# Reading an antibody interface on HxsD

The binder covers a patch where a helix meets a short loop and a strand, a surface that mixes hydrophobic side chains with polar groups and exposed backbone. This patch belongs to HxsD, a bacterial His-Xaa-Ser system protein.

Target sequence: MLERVISFDPAAYSLETIQRAAYRYIDKFSIGFNVKEASIDCILQFDKEVDDLDGVIQDFRKEVLDQHLRARIAKETESIRHLILAHAFSRTGLV

Starting antibody Fv: VH: QVQLVQSGAEVKKPGASVKVSCKAFGYGVDSLPIHWVRQAPGQGLEWVGWIYLKSGRTNYAQKFQGRVTMTRDTSISTAYMELSRLRSDDTAVYYCARFDPDIVAADIWGQGTMVTVSS VL: DIQMTQSPSSVSASVGDRVTIACRASESIGSLLNWYQQRPGKAPQLLIYAASNLHSGVPSRFSGSGSGTDFTLTINSLQPEDFATYYCQQVQNWSTTFGGGTKLEIK

Modelled complex:
Amino acid sequence: MLERVISFDPAAYSLETIQRAAYRYIDKFSIGFNVKEASIDCILQFDKEVDDLDGVIQDFRKEVLDQHLRARIAKETESIRHLILAHAFSRTGLV
Amino acid sequence: QVQLVQSGAEVKKPGASVKVSCKAFGYGVDSLPIHWVRQAPGQGLEWVGWIYLKSGRTNYAQKFQGRVTMTRDTSISTAYMELSRLRSDDTAVYYCARFDPDIVAADIWGQGTMVTVSS
Amino acid sequence: DIQMTQSPSSVSASVGDRVTIACRASESIGSLLNWYQQRPGKAPQLLIYAASNLHSGVPSRFSGSGSGTDFTLTINSLQPEDFATYYCQQVQNWSTTFGGGTKLEIK
Repeated sequence: MLERVISFDPAAYSLETIQRAAYRYIDKFSIGFNVKEASIDCILQFDKEVDDLDGVIQDFRKEVLDQHLRARIAKETESIRHLILAHAFSRTGLV
Repeated sequence: QVQLVQSGAEVKKPGASVKVSCKAFGYGVDSLPIHWVRQAPGQGLEWVGWIYLKSGRTNYAQKFQGRVTMTRDTSISTAYMELSRLRSDDTAVYYCARFDPDIVAADIWGQGTMVTVSS
Repeated sequence: DIQMTQSPSSVSASVGDRVTIACRASESIGSLLNWYQQRPGKAPQLLIYAASNLHSGVPSRFSGSGSGTDFTLTINSLQPEDFATYYCQQVQNWSTTFGGGTKLEIK
């Protein structure tokens, strides 16, 4: 019923990150994407009586940033985490 | 450990309705969407829709809009898919599947429910 | 509304071969593309998510690549247990769709 379009810079945020964030709001809105060269346009469709629609949108924007930061931290620590686990198993001799 | 267990096979006549159940076991399943996917004999996978168990919110494929109804009973962590005005080409295995929001994919599938529609 | 086209519809290959399966989206889906394996008589199983990430427990001989509209699944050194049908799935929106499937026959 109600529709809002919000946009993200594809140089800053991946579609995967935005979709991950959107899934946390599955009870608030449905989402579609229009991917352009310079923008990712998110088409948000709300049920007709959503309280504080603008607040939900602001919270979604914050979640996109949080998911982006989580993805970068996970990527930056992955090889270190793998090395730590491999070293620990090697030193214990447990198999 | 998340597990989905579906109701048994059904045989129906054209024009009838069928209701398939999908019981979820495990931590956190109420907060995740359950998808329904069907597969006619010898054919590919066809998405039917999803239901979010916590709120009961639904989304249906356009092909099934007006014939499918998805509901849930949160007290027993069970999703239901009801398909009405059955025709012979609704004969299929109906799967339920859990979508993991961290990977945006169906990582847990029910065993499938065969629904046969014949005169 | 996004249509997914898989090719080929079937392929025959020998154990040890390299097989490539293609999936094309009717519009850009970024990397929001999954691959599933379905063995005869079984439910589908997740193989790859987000175009290129192997799901837990999936052998490293499987790989996925692509973004935008064109995606591939590659199986290196085909094994007998890889005899199955493979499906791609777009998850760009809440109204997901599957490709038509590719049946892999080992011979």

All structures and effects on binding here are a prediction model's plausible guesses, not measurements.

The prefixes H: and L: mark the binder's heavy and light chains; unprefixed residues belong to the target. Numbering is sequential along each chain. Initially, the heavy chain gathers around Tyr23 and Ile26, while the light chain reaches from Leu15 on the helix to Phe33 on the strand.

## Mutant 1

Put simply, changing L:tryptophan 94 to leucine is predicted to make the binder stick less tightly. In CDR-L3, L:Trp94 bridges helix and strand, lying against Ala22, Tyr23, Ser30 and Ile31. The mutant cannot be placed reliably on the target, so its contacts offer no explanation. Tryptophan stays.

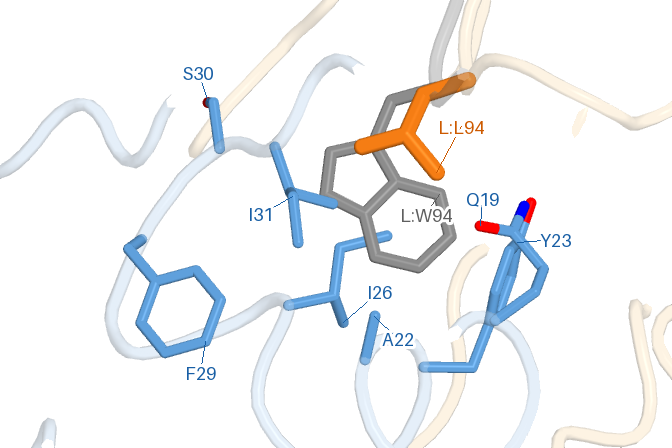
L:tryptophan 94 to leucine near Ala22, Tyr23 and Ile31, with the old side chain gray, the new one orange and target residues blue. Here and below, any dashes link polar atoms that lie close in one sampled model; the text follows the consensus of the predictions, so the two can differ.

## Mutant 2

Modelling H:proline 33 to leucine suggests better binding. Both side chains contact Tyr23 and Ile26 from CDR-H1, but the longer leucine may fit this hydrophobic pair more closely. Elsewhere, H:Val104 now reaches Tyr23, and Gln19 gains hydrogen bonds with L:Trp94 and the L:Gln92 backbone. The substitution is carried forward.

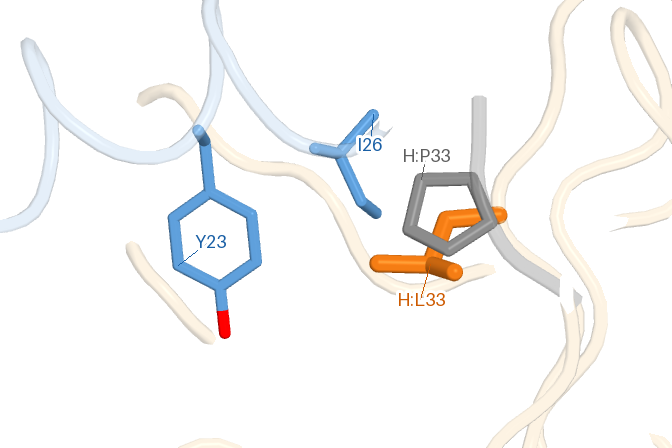
H:proline 33 to leucine, beside Tyr23 and Ile26.

## Mutant 3

With H:leucine 33 to valine, the modelled binder appears to hold less tightly than the best design so far. Valine still meets Tyr23 and Ile26, but H:Val104 leaves Tyr23, and L:Trp94 loses hydrogen bonds to Gln19 and Tyr23. Reach, as well as hydrophobicity, seems to matter here. Leucine remains.

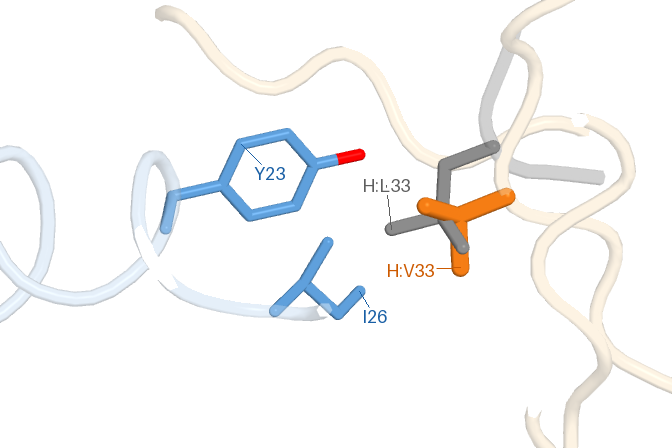
H:leucine 33 to valine, beside Tyr23 and Ile26.

## Mutant 4

In the H:tyrosine 52 to valine mutant, the predicted interaction is weakened. This CDR-H2 ring covers both Ile26 and Asp27, whereas valine reaches only Ile26. L:Trp94 also loses its hydrogen bond to Tyr23. A new salt bridge between H:Asp102 and Arg24 apparently fails to compensate, and tyrosine is kept.

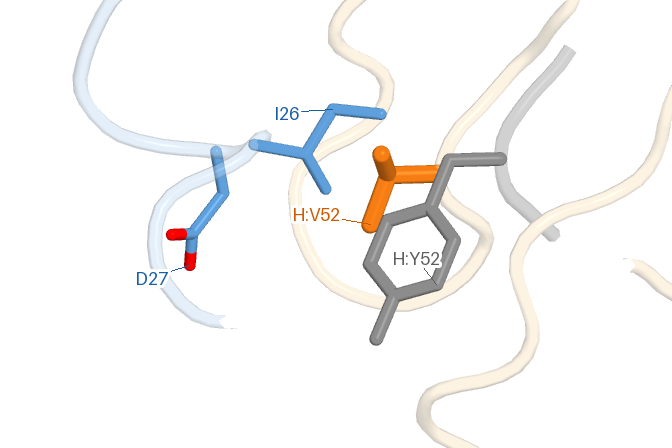
H:tyrosine 52 to valine, with Ile26 and Asp27.

## Mutant 5

Built into the best design so far, H:proline 101 to tryptophan and L:serine 31 to tyrosine loosen predicted binding greatly. Beforehand, H:Pro101 in CDR-H3 rests on Tyr23, and L:Ser31 in CDR-L1 touches and hydrogen bonds to Glu16. Afterwards, no dependable bound arrangement emerges. Either large ring might crowd the interface, but their effects cannot be separated. Neither is adopted.

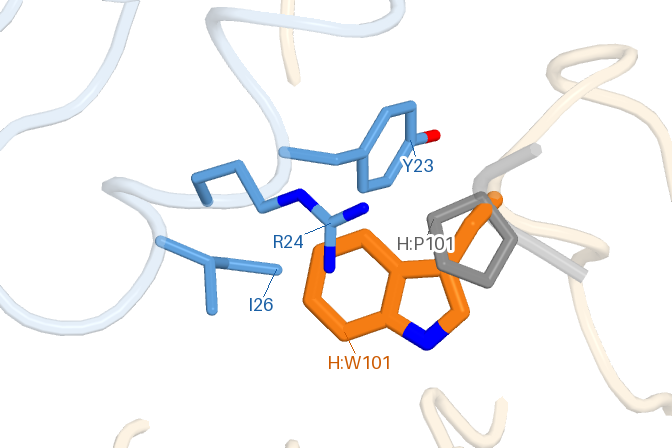
H:proline 101 to tryptophan, near Tyr23, Arg24 and Ile26.

## Mutant 6

Changing H:valine 104 to leucine is expected to make the binder stick more tightly. Valine at this CDR-H3 position contacts Gln19 and Tyr23; leucine keeps both and adds Glu16 and Arg20. Even charged residues have nonpolar stems, and leucine's extra carbon probably lets it cover more of them along the helix. This becomes the best design so far.

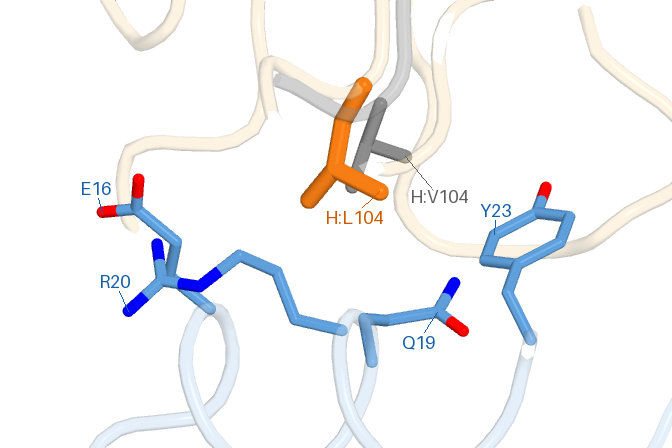
H:valine 104 to leucine, with Glu16, Gln19, Arg20 and Tyr23.

## Mutant 7

Modelling H:tryptophan 50 to methionine suggests poorer binding. The broad CDR-H2 ring presses against Ile26, which methionine only grazes. H:Arg57 also loses its packing against Ile26 and its hydrogen bond to the Phe29 backbone, so the rigid ring may help position its neighbour. Tryptophan is retained.

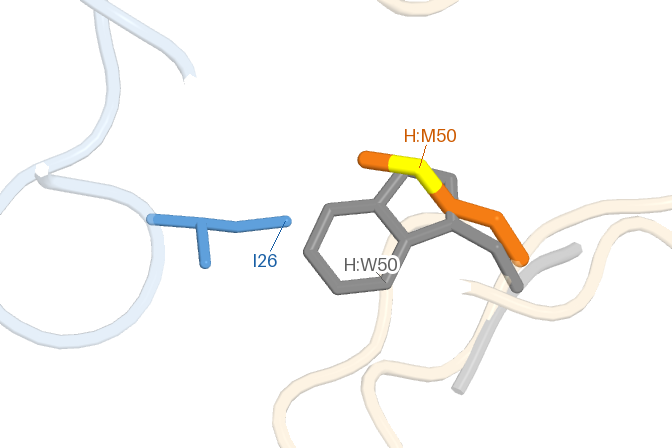
H:tryptophan 50 to methionine, beside Ile26.

## Mutant 8

With H:arginine 57 to alanine and L:asparagine 93 to threonine, the modelled binder appears to bind less tightly. From CDR-H2, arginine lies against Ile26 and hydrogen bonds to Ser30 and the backbones of Ile26 and Phe29. Alanine's methyl group cannot make these bonds, and the bond between H:Ser55 and Asp27 disappears too. Either light-chain residue merely brushes Gln19. Losing arginine is thus the likelier cause, though it is not isolated. Both substitutions are dropped.

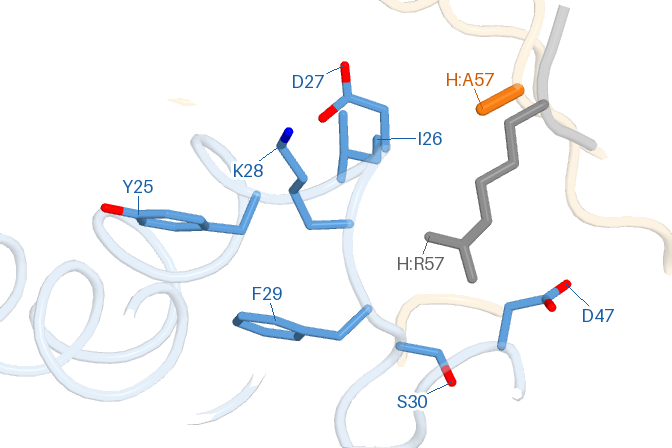
H:arginine 57 to alanine, near Ile26, Phe29 and Ser30.

## Mutant 9

In the L:leucine 32 to valine mutant, the predicted interaction is roughly preserved. Both residues contact Leu15 and Glu16 from CDR-L1. Gln19 loses its hydrogen bonds with L:Val91, L:Gln92 and L:Trp94, but L:Ser28 reaches Val35, while L:Asn93 meets Gly32 and bonds to the Phe33 backbone. Gains on the strand may offset losses on the helix. Leucine stays.

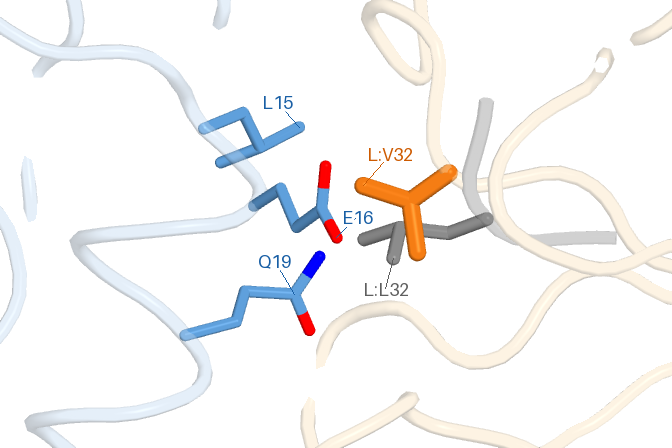
L:leucine 32 to valine, with Leu15, Glu16 and Gln19.

## Mutant 10

Introduced into the best design so far, H:aspartate 30 to serine and L:tryptophan 94 to glutamine leave predicted binding about the same. The CDR-H1 position has no lasting target contact in either form. Glutamine covers less surface than tryptophan, yet still touches Tyr23 and Ile31, keeps the Gln19 hydrogen bond and adds one to the Ile31 backbone. Polar bonding may replace some lost packing. Neither substitution is carried forward.

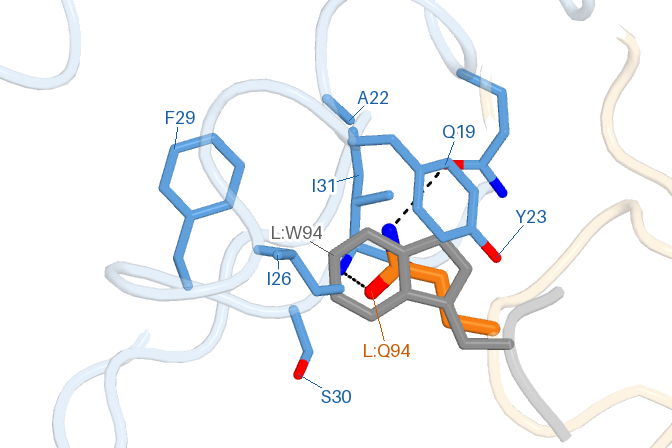
L:tryptophan 94 to glutamine, near Gln19, Tyr23 and Ile31.

## Mutant 11

Put simply, changing L:glutamine 92 to valine is predicted to loosen the binder's hold. This CDR-L3 position keeps its backbone hydrogen bond to Gln19, and valine even adds contact with Phe33. The contacts therefore do not explain the decline. Glutamine remains.

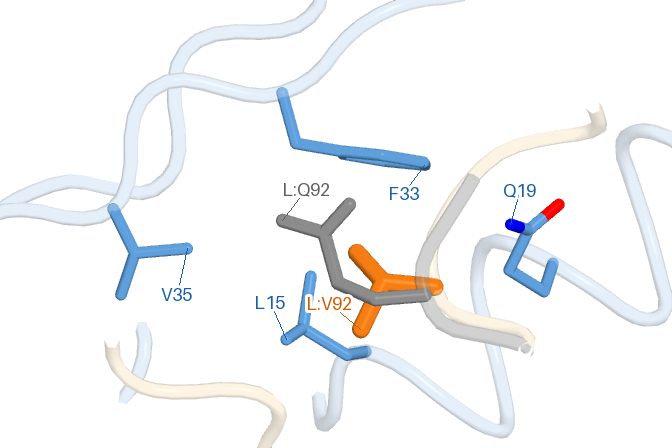
L:glutamine 92 to valine, near Gln19 and Phe33.

## Mutant 12

Modelling H:phenylalanine 99 to arginine with H:proline 101 to leucine suggests far poorer binding. Both CDR-H3 positions still contact Tyr23, and arginine adds a hydrogen bond to it, although H:Arg57 stops packing against Ile26. These shifts hardly account for so large a loss. Burying a charge or removing proline's stiffness could be costly, but neither is tested alone. The pair is set aside.

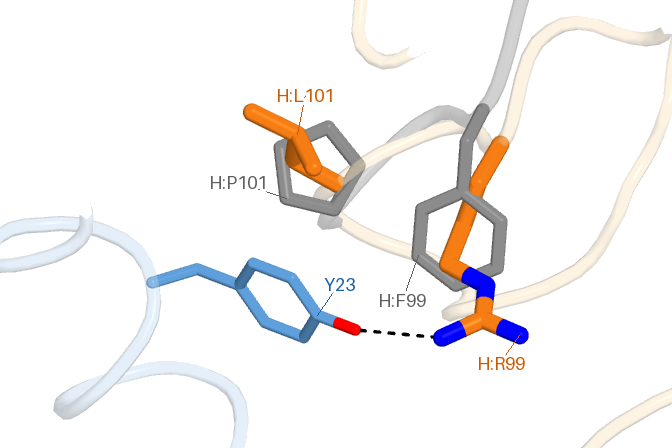
H:phenylalanine 99 to arginine and H:proline 101 to leucine, beside Tyr23.

## Mutant 13

With L:tryptophan 94 to glutamine alone, the modelled binder appears to hold about as tightly. Glutamine again gives up Ala22, Ile26, Ser30 and the Tyr23 hydrogen bond, while bonding to Gln19 and the Ile31 backbone. Leucine's side chain can make neither bond, which may explain the contrast with mutant 1. The match with mutant 10 also implies that H:Ser30 matters little. Tryptophan stays.

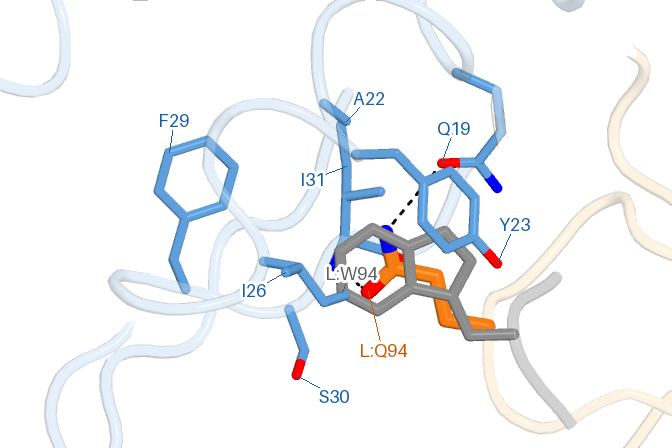
L:tryptophan 94 to glutamine, with Gln19, Ala22, Tyr23 and Ile31.

## Mutant 14

In the mutant combining H:serine 55 to tyrosine and L:valine 91 to tyrosine, the predicted interaction is greatly weakened. H:Ser55 in CDR-H2 ordinarily hydrogen bonds to Asp27, and the L:Val91 backbone in CDR-L3 to Gln19. The mutant's placement is too uncertain to read new contacts. One or both sites may lack room for a ring, and neither substitution is kept.

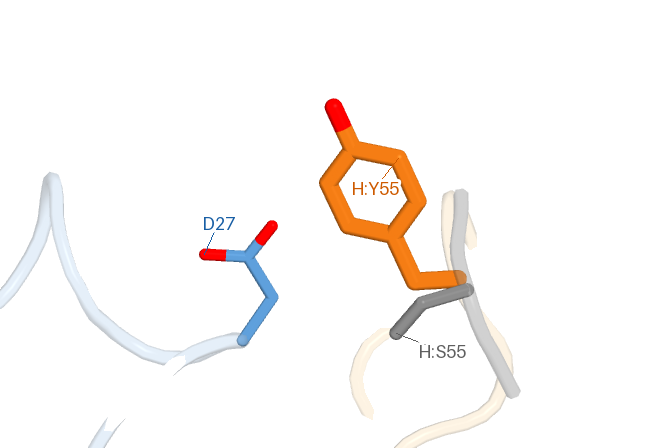
H:serine 55 to tyrosine, beside Asp27.

## Mutant 15

Engineered into the best design so far, H:arginine 57 to lysine and L:asparagine 93 to serine tighten predicted binding. Lysine, also long and positively charged, reproduces arginine's contacts with Ile26, Phe29 and Ser30. Serine, like asparagine, only skims Gln19. The unchanged contacts reveal neither the reason for the gain nor which substitution supplies it. Both are carried forward.

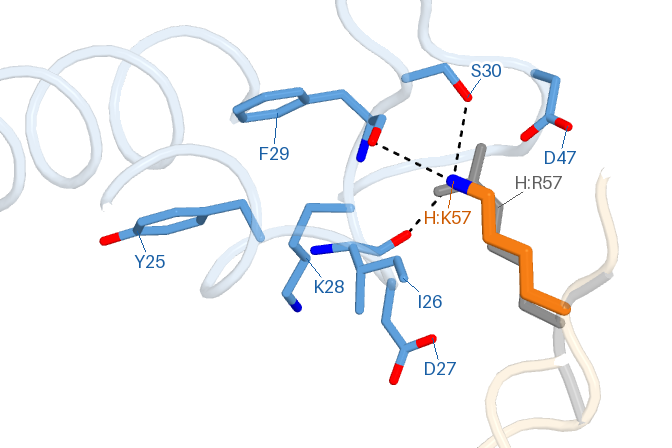
H:arginine 57 to lysine, near Ile26, Phe29 and Ser30.

## Mutant 16

Modelling H:leucine 104 to valine with L:tryptophan 94 to phenylalanine suggests much poorer binding. Valine keeps Arg20 and Tyr23 but misses Gln19. Phenylalanine preserves tryptophan's packing but lacks the ring NH to bond with Gln19. Hydrogen bonds from H:Ser55 to Asp27 and from H:Lys57 to the Phe29 backbone also vanish. Mutant 6 suggests that valine contributes to the loss; phenylalanine's share is unknown. Neither is adopted.

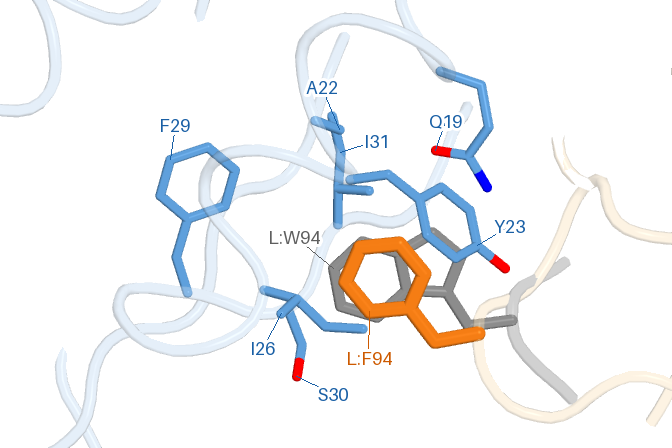
L:tryptophan 94 to phenylalanine, near Gln19, Tyr23 and Ile31.

## What HxsD wants from a binder

The best design overall is mutant 15: VH: QVQLVQSGAEVKKPGASVKVSCKAFGYGVDSLLIHWVRQAPGQGLEWVGWIYLKSGKTNYAQKFQGRVTMTRDTSISTAYMELSRLRSDDTAVYYCARFDPDILAADIWGQGTMVTVSS VL: DIQMTQSPSSVSASVGDRVTIACRASESIGSLLNWYQQRPGKAPQLLIYAASNLHSGVPSRFSGSGSGTDFTLTINSLQPEDFATYYCQQVQSWSTTFGGGTKLEIK

It differs from the start by H:Leu33, H:Lys57, H:Leu104 and L:Ser93. Its predicted binding is far better, and its interface is modelled with confidence.

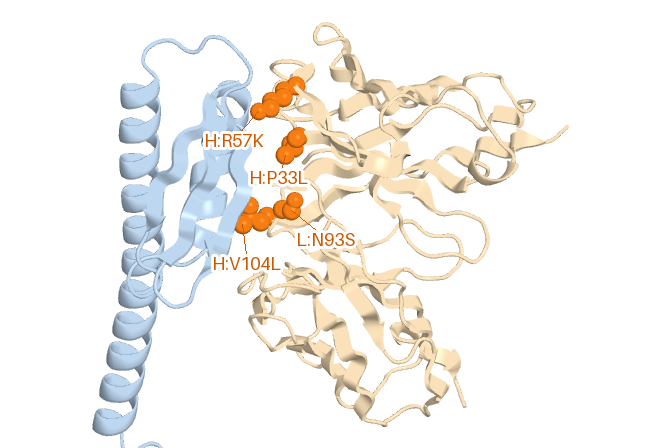
The final complex, with HxsD pale blue, the binder pale orange and side chains that differ from the start as orange spheres.

The predictions favor hydrophobic cover over Tyr23 and Ile26. Leucine serves better than valine at H:33 and H:104, the aromatic H:Trp50 and H:Tyr52 cover Ile26, and H:Phe99 and H:Pro101 sit against Tyr23.

Around this core, they favor hydrogen-bond partners: a long, positive side chain at H:57 for the Ile26 and Phe29 backbones, H:Ser55 for Asp27, and the CDR-L3 backbone for Gln19. L:94 appears to need a residue that both packs and hydrogen bonds, such as tryptophan or glutamine, while L:32 accepts leucine or valine.

They disfavor shrinking the CDR-H2 aromatics, valine at L:92 and leucine at L:94. Paired substitutions, where blame is less certain, also caution against alanine at H:57, disturbing H:Phe99 and H:Pro101 together, and putting bulky rings in place of small interface residues.